Scientist: What is the target, and where on it does the binder sit?

Colleague: It is 4-carboxymuconolactone decarboxylase, an enzyme of bacterial aromatic-compound breakdown; the sequence may be one domain of it. The binder is a minibinder of 84 residues. Both the structures and the verdicts we discuss are computed; nothing here is measured in a laboratory.

Scientist: These are the two starting sequences.
Target: MIEYPENYLTFQEMFPELIQAHEHAGTLARNVGPIDVKTGHLIQLAACVALRSEGGAHSHARRAIAAGASSEEIYHMIALLVDTVGFSTAAAAFSWMNDIIGTNL
Starting binder: SRRRRRDDDDDDDFEELEELLDAAEDAIRRGASNRELIQLAEAIMKVLDRLQSAGDRLSPDEREAFDEGSERFIELLAALIRPR

The two are predicted to dock like this:
Amino acid sequence: MIEYPENYLTFQEMFPELIQAHEHAGTLARNVGPIDVKTGHLIQLAACVALRSEGGAHSHARRAIAAGASSEEIYHMIALLVDTVGFSTAAAAFSWMNDIIGTNL
Amino acid sequence: SRRRRRDDDDDDDFEELEELLDAAEDAIRRGASNRELIQLAEAIMKVLDRLQSAGDRLSPDEREAFDEGSERFIELLAALIRPR
Repeated sequence: MIEYPENYLTFQEMFPELIQAHEHAGTLARNVGPIDVKTGHLIQLAACVALRSEGGAHSHARRAIAAGASSEEIYHMIALLVDTVGFSTAAAAFSWMNDIIGTNL
Repeated sequence: SRRRRRDDDDDDDFEELEELLDAAEDAIRRGASNRELIQLAEAIMKVLDRLQSAGDRLSPDEREAFDEGSERFIELLAALIRPR
């Protein structure tokens, strides 16, 4: 999967219909079943961690927080993943989440 | 033929791990800030990552120490999860 670069707005301007279709598919998937929006973003966040997708992890973490996820829920997700993805991947995720949550907690 | 000189680097990592885990458990008892707990967690994860990378070079006793250290690290994460 290609991560969106620093010029994401330029990519969106070049390929607006592709971005719209991608976002629409994600919205449909989150809404078709009983898993709520917050939990759906936490699941997608965990998947991005496993793929080592920093941009995806940042995006889904922000959207999980906007849907009501707490920093505690994000740290719990990392704890759940340690045995599944290993310490190297969990350490990267911990750093990425601290970028979003902040070290002043 | 050759002596196991690389074991000295792993011993240093296990000493560092023990010191950091002790510091983390003390910080939890003191009610330290989340900032301090996060910094300790980052340091512990780096040591655990190095030890995990040693893989099959670890003796059975060292693997047991690694597993115990990992459990103690999860308790540090639990402190970040629980309301304080």

Colleague: The site is mostly helical. One target helix offers residues between Glu72 and Asp83, another offers residues between Phe87 and Ile101, and loop residues Gly86, Gly102, Thr103 and Leu105 complete it. Much of this surface is greasy, with some polar groups. The starting binder has no reliably modelled placement there, and it serves as the first working design.

Scientist: The first step makes two changes, Arg35Lys in binder helix 2 and Leu77Lys in helix 3. What do the old residues touch?

Colleague: Nothing we can state, since the starting pose is unreliable. The pair is expected to be a weaker binder, so the working design stays as it is. The new pose is unreliable too, so the contacts cannot explain the drop. A charge at 77 may suit a greasy surface poorly, but that is only an inference.

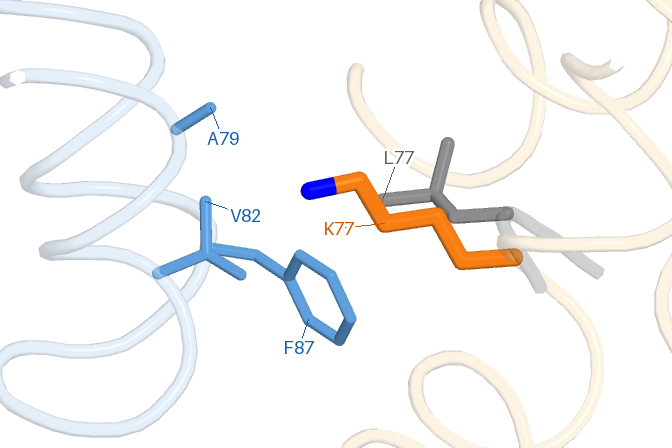
Leu77Lys, with the old binder laid onto the new pose and the target's Ala79, Val82 and Phe87 drawn; the old side chain is gray, the new one orange and the target's residues blue. Throughout, dashed lines are the polar contacts of just the one model drawn; the text goes by what most predictions agree on, which may be fewer bonds.

Scientist: Now position 77 again, by itself: Leu77Met.

Colleague: Leu77 still has no dependable contacts to compare. With Met there, the design is a far better predicted binder, and Met77 is carried forward. It now rests against the target's Tyr75 and Phe94. Met's long, flexible, greasy side chain probably suits these aromatic neighbors. As the only change, it owns the gain.

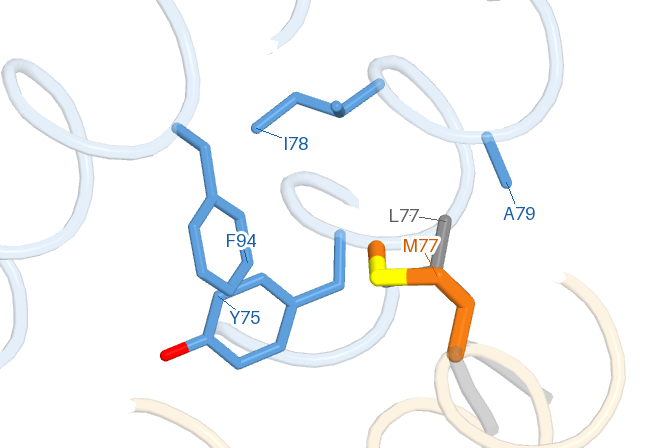
Leu77Met, with the target's Tyr75, Ile78, Ala79 and Phe94 drawn.

Scientist: This step pairs Met45His in helix 2 with Leu80Thr in helix 3.

Colleague: Met45 lies against the target's Ala91 and Phe94, and Leu80 against Tyr75 and Phe94. With both replaced, the binder is expected to be much weaker, and neither change is kept. The model loses its dependable placement. Both new side chains are more polar, which likely costs greasy contact, though the pair can't be separated.

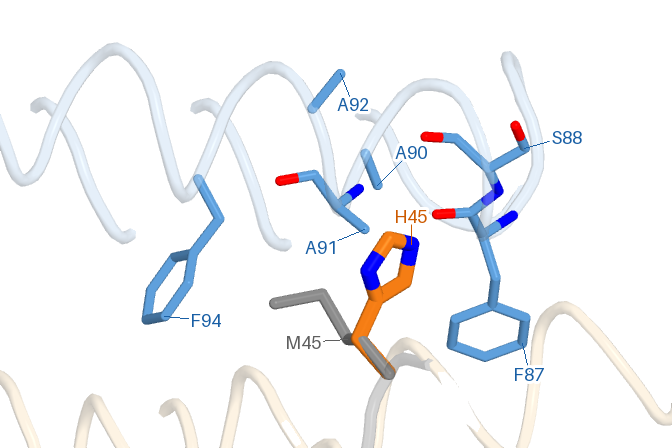
Met45His, laid onto the earlier design's pose, with the target's Phe87, Ser88, Ala90, Ala91, Ala92 and Phe94 drawn.

Scientist: Two changes in helix 2 come next: Leu48Met and Gln52Glu.

Colleague: Leu48 touches the target's Phe87, and the side chain of Gln52 hydrogen-bonds to the backbone of that same residue. The double change is a better predicted binder, so both enter the working design. Met48 keeps its contact with Phe87. Glu52 keeps the hydrogen bond and also lies against Gly86 and Phe87. That added contact may help, but the two changes share the credit.

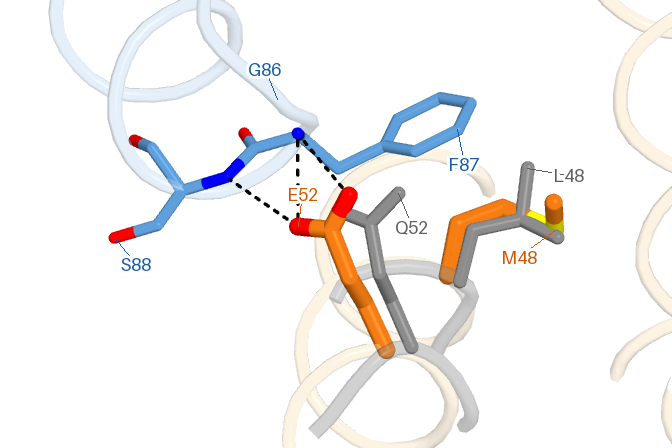
Gln52Glu and Leu48Met, with the target's Gly86, Phe87 and Ser88 drawn.

Scientist: What about Glu42Val in helix 2 with Phe66Ile in helix 3?

Colleague: Glu42 leans on the target's Phe94 and hydrogen-bonds to Asn98, while Phe66 meets Phe87. Together the changes give a much poorer predicted binder, and the working design keeps Glu42 and Phe66. No trustworthy contacts remain. Ile lacks the aromatic ring that Phe66 offers to Phe87, which may be part of the reason.

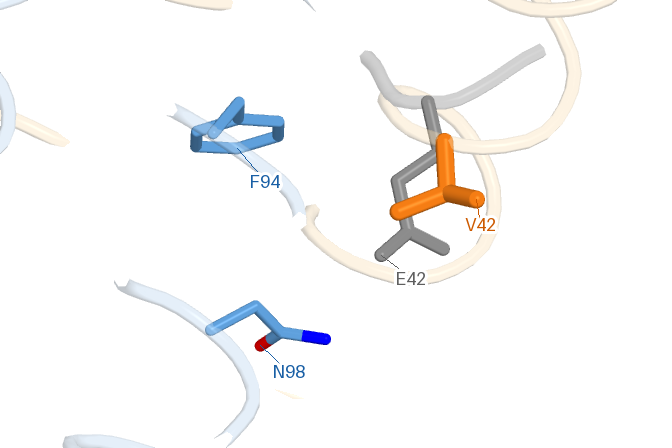
Glu42Val, with the target's Phe94 and Asn98 drawn.

Scientist: This step has four changes: Ala41Gly and Glu42Asp in helix 2, and Phe66Met and Met77Glu in helix 3.

Colleague: Ala41 touches the target's Phe94, Glu42 touches Phe94 and bonds to Asn98, Phe66 touches Phe87, and Met77 sits among Tyr75, Ala79 and Phe94. The combination is expected to bind far more weakly, so all four are dropped. The interface is no longer reliably modelled. Glu77 would put a charge among largely greasy neighbors, a likely contributor, but nothing isolates it.

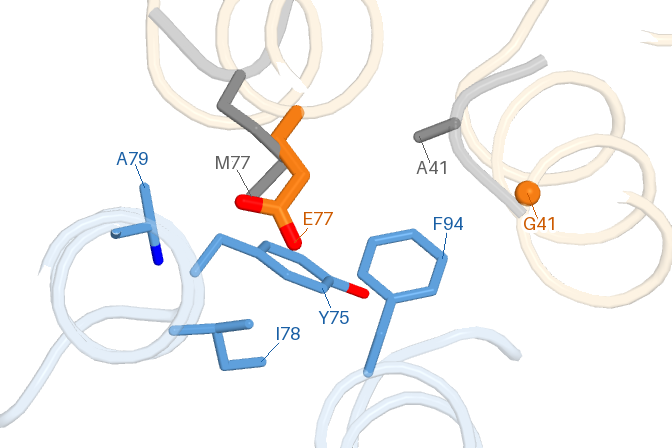
Met77Glu and Ala41Gly, with the target's Tyr75, Ile78, Ala79 and Phe94 drawn.

Scientist: And two larger aromatic side chains in helix 3, Phe73Trp and Ile81Phe?

Colleague: Phe73 faces the target's Phe87; Ile81 lies against Tyr75 and His76. The step yields a much weaker predicted binder, and the working design is unchanged. Yet Trp73 touches Ala79, Val82 and Phe87, and Phe81 touches Glu72, Tyr75 and His76. The contacts grow, so they don't explain the result.

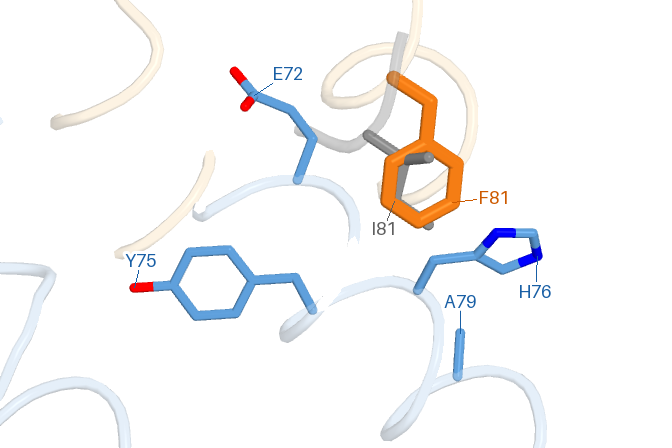
Ile81Phe, with the target's Glu72, Tyr75, His76 and Ala79 drawn.

Scientist: Next are Arg29Asn in helix 1, Ile38Trp and Met45Gly in helix 2, and Met77Leu in helix 3.

Colleague: Arg29 has no lasting contact. Ile38 touches the target's Tyr75 and Phe94, Met45 touches Ala90, Ala91 and Phe94, and Met77 touches Tyr75, Ala79 and Phe94. As a set, the changes make a far poorer predicted binder, and none is carried forward. The placement becomes uncertain. Gly45 has no side chain to fill Met45's place, which plausibly hurts, though Met77Leu also undoes the earlier gain.

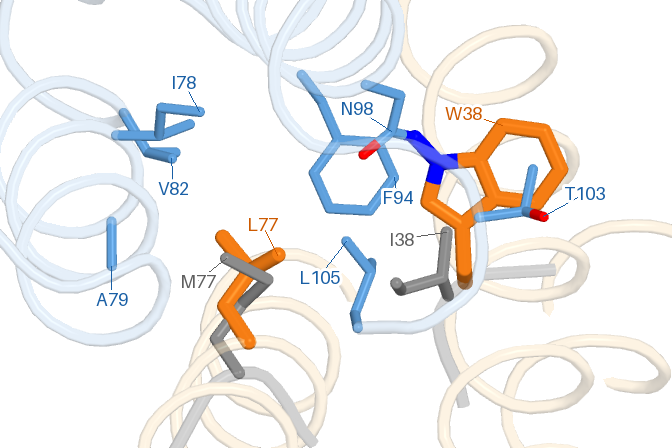
Ile38Trp and Met77Leu, with the target's Ile78, Ala79, Val82, Phe94, Asn98, Thr103 and Leu105 drawn.

Scientist: Here the changes are Asp49Ser and Glu52Arg in helix 2, with Ile74Met and Ile81Glu in helix 3.

Colleague: Asp49 lies by the target's Phe87 and Ser88. Glu52 touches Gly86 and Phe87 and hydrogen-bonds to the Phe87 backbone. Ile74 only grazes Ala79, and Ile81 rests on Tyr75 and His76. The quadruple change is expected to be a much weaker binder, so the working design stands. None of these contacts is dependably modelled afterward. One likely factor is Glu81, which swaps a greasy side chain for a charged one.

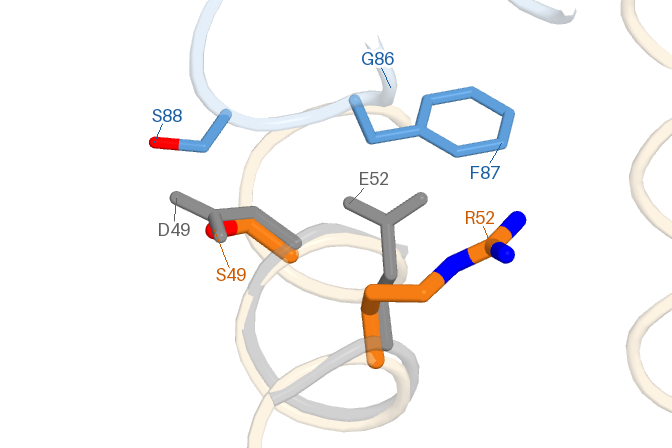
Glu52Arg and Asp49Ser, laid onto the earlier design's pose, with the target's Gly86, Phe87 and Ser88 drawn.

Scientist: Ala41Leu in helix 2 and Ser70Lys in helix 3 are the next pair.

Colleague: Ala41 touches the target's Phe94, and Ser70 has only slight contact with Phe87. This pair is a better predicted binder, and both changes are kept. Leu41 stays against Phe94. Lys70 forms a salt bridge with Asp83 and lies along Phe87. Elsewhere, Ile38 now reaches Asn98 and Met77 reaches Ile78. The opposite charges of Lys70 and Asp83 probably help, but Leu41 may contribute too.

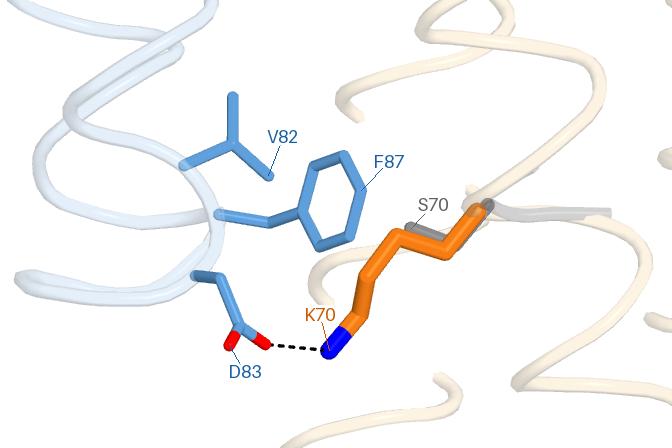
Ser70Lys, with the target's Val82, Asp83 and Phe87 drawn.

Scientist: Then Arg2Ser in helix 1 with Ile38Lys in helix 2?

Colleague: Arg2 makes no lasting contact, while Ile38 touches the target's Phe94 and Asn98. Predicted binding is essentially unchanged, so the working design keeps Arg2 and Ile38. Ser2 also has no lasting contact. Lys38 gains a hydrogen bond to Tyr75 and lies against Tyr75, Phe94 and Asn98. Lys can plausibly pair a greasy stem with a polar tip, but here that brings no clear gain.

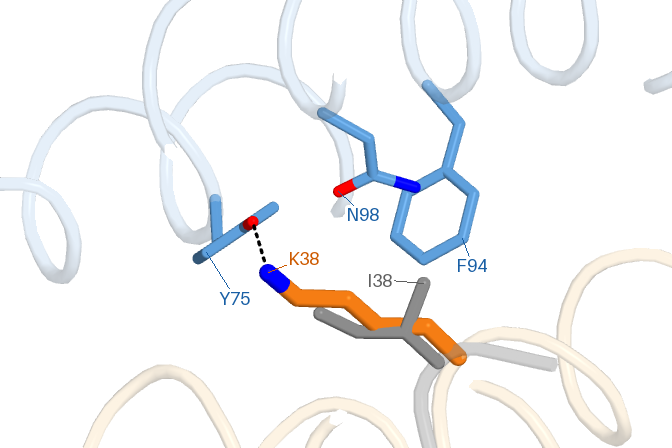
Ile38Lys, with the target's Tyr75, Phe94 and Asn98 drawn.

Scientist: Ile38Lys returns, this time with Asp10Ile in helix 1 and Glu42Leu and Asp49Gly in helix 2.

Colleague: Asp10 touches nothing steadily. Ile38 meets the target's Phe94 and Asn98, Glu42 now meets only Phe94, and Asp49 meets Phe87 and Ser88. This group is expected to be a stronger binder, and all four changes join the working design. Lys38 hydrogen-bonds to Tyr75 and to the backbone of Gly102, and touches Tyr75 and Phe94. Leu42 meets Ala91 and Phe94, Gly49 has only light contact, and the unchanged Asn34 gains a hydrogen bond to the Leu105 backbone. Greasy Leu42 likely suits Ala91 and Phe94, but no single change can claim the gain.

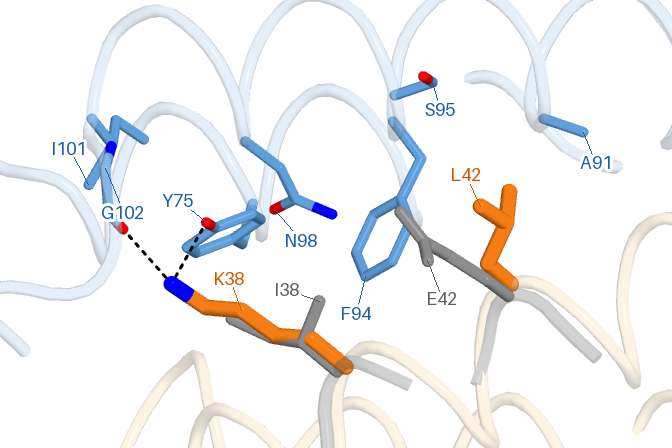
Ile38Lys and Glu42Leu, with the target's Tyr75, Ala91, Phe94, Ser95, Asn98, Ile101 and Gly102 drawn.

Scientist: Now four helix 2 changes: Asn34Glu, Lys38Ser, Met48Ile and Glu52Arg.

Colleague: Asn34 touches the target's Leu105 and bonds to its backbone. Lys38 has the contacts just described, Met48 touches Phe87, and Glu52 holds Gly86 and Phe87. The result is a far weaker predicted binder, and all four old residues stay. The new pose can't be trusted. Ser38 is probably too short to replace Lys38's reach, though the other changes may matter as much.

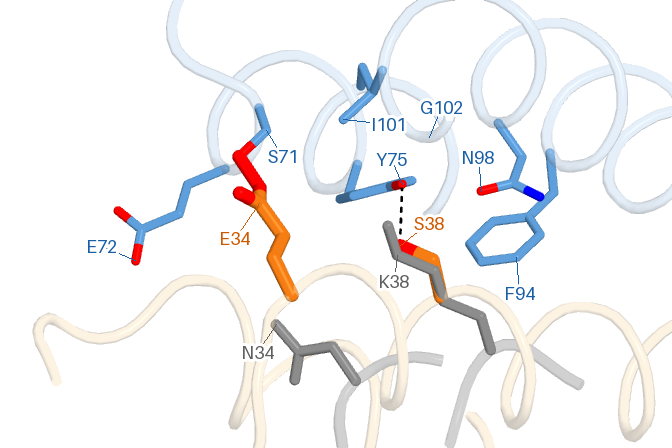
Lys38Ser and Asn34Glu, with the target's Ser71, Glu72, Tyr75, Phe94, Asn98, Ile101 and Gly102 drawn.

Scientist: How about Leu41Lys in helix 2 with Phe73Tyr in helix 3?

Colleague: Leu41 rests on the target's Phe94 and Phe73 on Phe87. The two changes make a much poorer predicted binder, so neither is adopted. Both contacts drop out of the reliable picture. Lys41 may suffer from placing a charge where the old residue meets only a greasy ring, but Tyr73 could also be responsible.

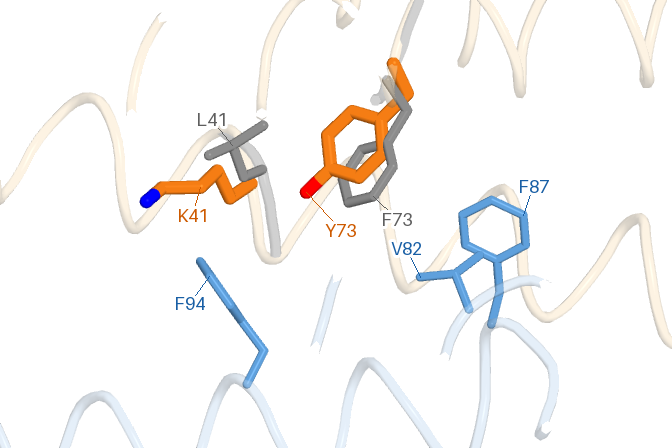
Phe73Tyr and Leu41Lys, laid onto the earlier design's pose, with the target's Val82, Phe87 and Phe94 drawn.

Scientist: This step combines Gly49Pro and Glu52Arg in helix 2 with Ile74Val and Leu80Arg in helix 3.

Colleague: Gly49 lightly meets the target's Phe87 and Ser88, Glu52 holds Gly86 and Phe87, Ile74 grazes Ala79, and Leu80 lies on Tyr75 and Phe94. The set is expected to bind much more weakly, and the working design is untouched. No dependable interface survives. Proline generally fits poorly within a helix, so Pro49 is one suspect among four.

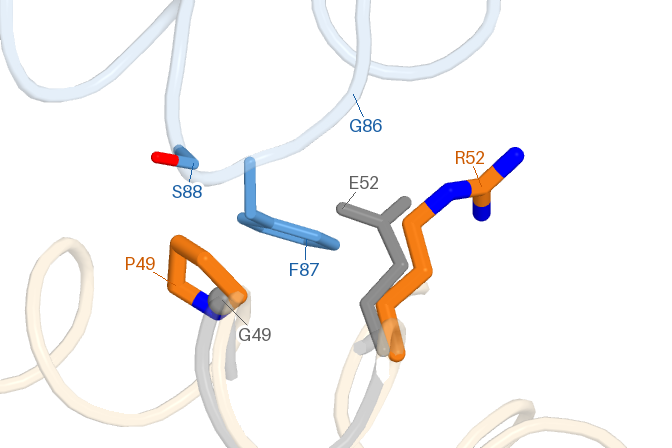
Glu52Arg and Gly49Pro, laid onto the earlier design's pose, with the target's Gly86, Phe87 and Ser88 drawn.

Scientist: And Asn34Phe with Met45Phe, both in helix 2?

Colleague: Asn34 touches the target's Leu105 and bonds to its backbone; Met45 lies among Phe87, Ala90, Ala91 and Phe94. The pair is a poorer predicted binder, and both are left out. Phe34 has no lasting contact, whereas Phe45 keeps Met45's neighbors and adds Val82. Ile74 also gains Val82, but Leu42 loses Ala91 and Met77 loses Tyr75. Phe34's side chain cannot hydrogen-bond as Asn34's does, which may outweigh the added contact.

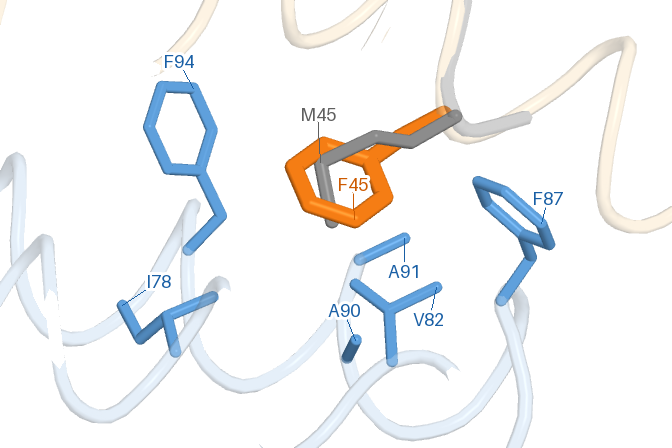
Met45Phe, with the target's Ile78, Val82, Phe87, Ala90, Ala91 and Phe94 drawn.

Scientist: Which design stands at the end?

Colleague: The one formed when Ile10, Lys38, Leu42 and Gly49 join the earlier gains. It is a far better predicted binder than the start, with a confidently modelled interface.
Final binder: SRRRRRDDDIDDDFEELEELLDAAEDAIRRGASNRELKQLLLAIMKVMGRLESAGDRLSPDEREAFDEGKERFIELMAALIRPR

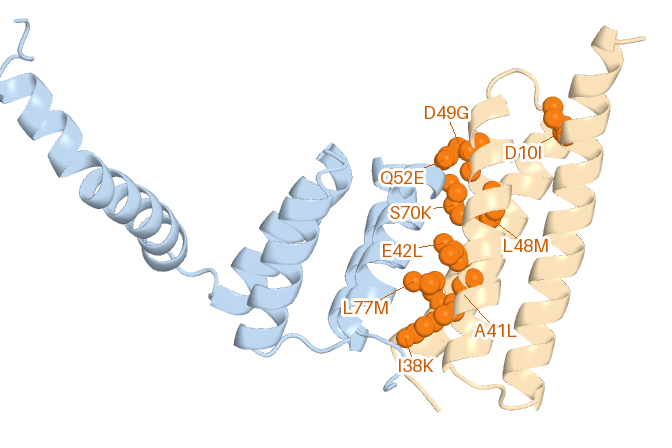
The whole final complex, with the target in pale blue, the binder in pale orange and the side chains that differ from the start as orange spheres.

Scientist: So what does this target want from a binder?

Colleague: The predictions favor greasy side chains from helices 2 and 3 against Tyr75, Phe87, Ala91 and Phe94. Met77 has the firmest support, because it is tested alone. Met45, Leu80, Leu41 and Leu42 serve the same surface, and Phe66 and Phe73 bring aromatic rings to Phe87. Ile81 covers Tyr75 and His76.

Scientist: Where do polar groups belong?

Colleague: At particular spots. Lys70 pairs with Asp83, Glu52 bonds to the Phe87 backbone, Asn34 to the Leu105 backbone, and Lys38 to Tyr75 and the Gly102 backbone. Lys38 shows no clear gain without the other changes that later accompany it.

Scientist: And what should a designer avoid?

Colleague: The predictions disfavor sets that put charge at 41, 77, 80 or 81, polar or missing side chains at 45, or Arg at 52. Those changes always come in company, so each is a suspect, not a proven cause. Added bulk isn't a safe bet either: Trp73 with Phe81, and Phe45 with Phe34, gain some contacts yet are predicted to bind less well. Whether any of these designs truly binds remains unknown.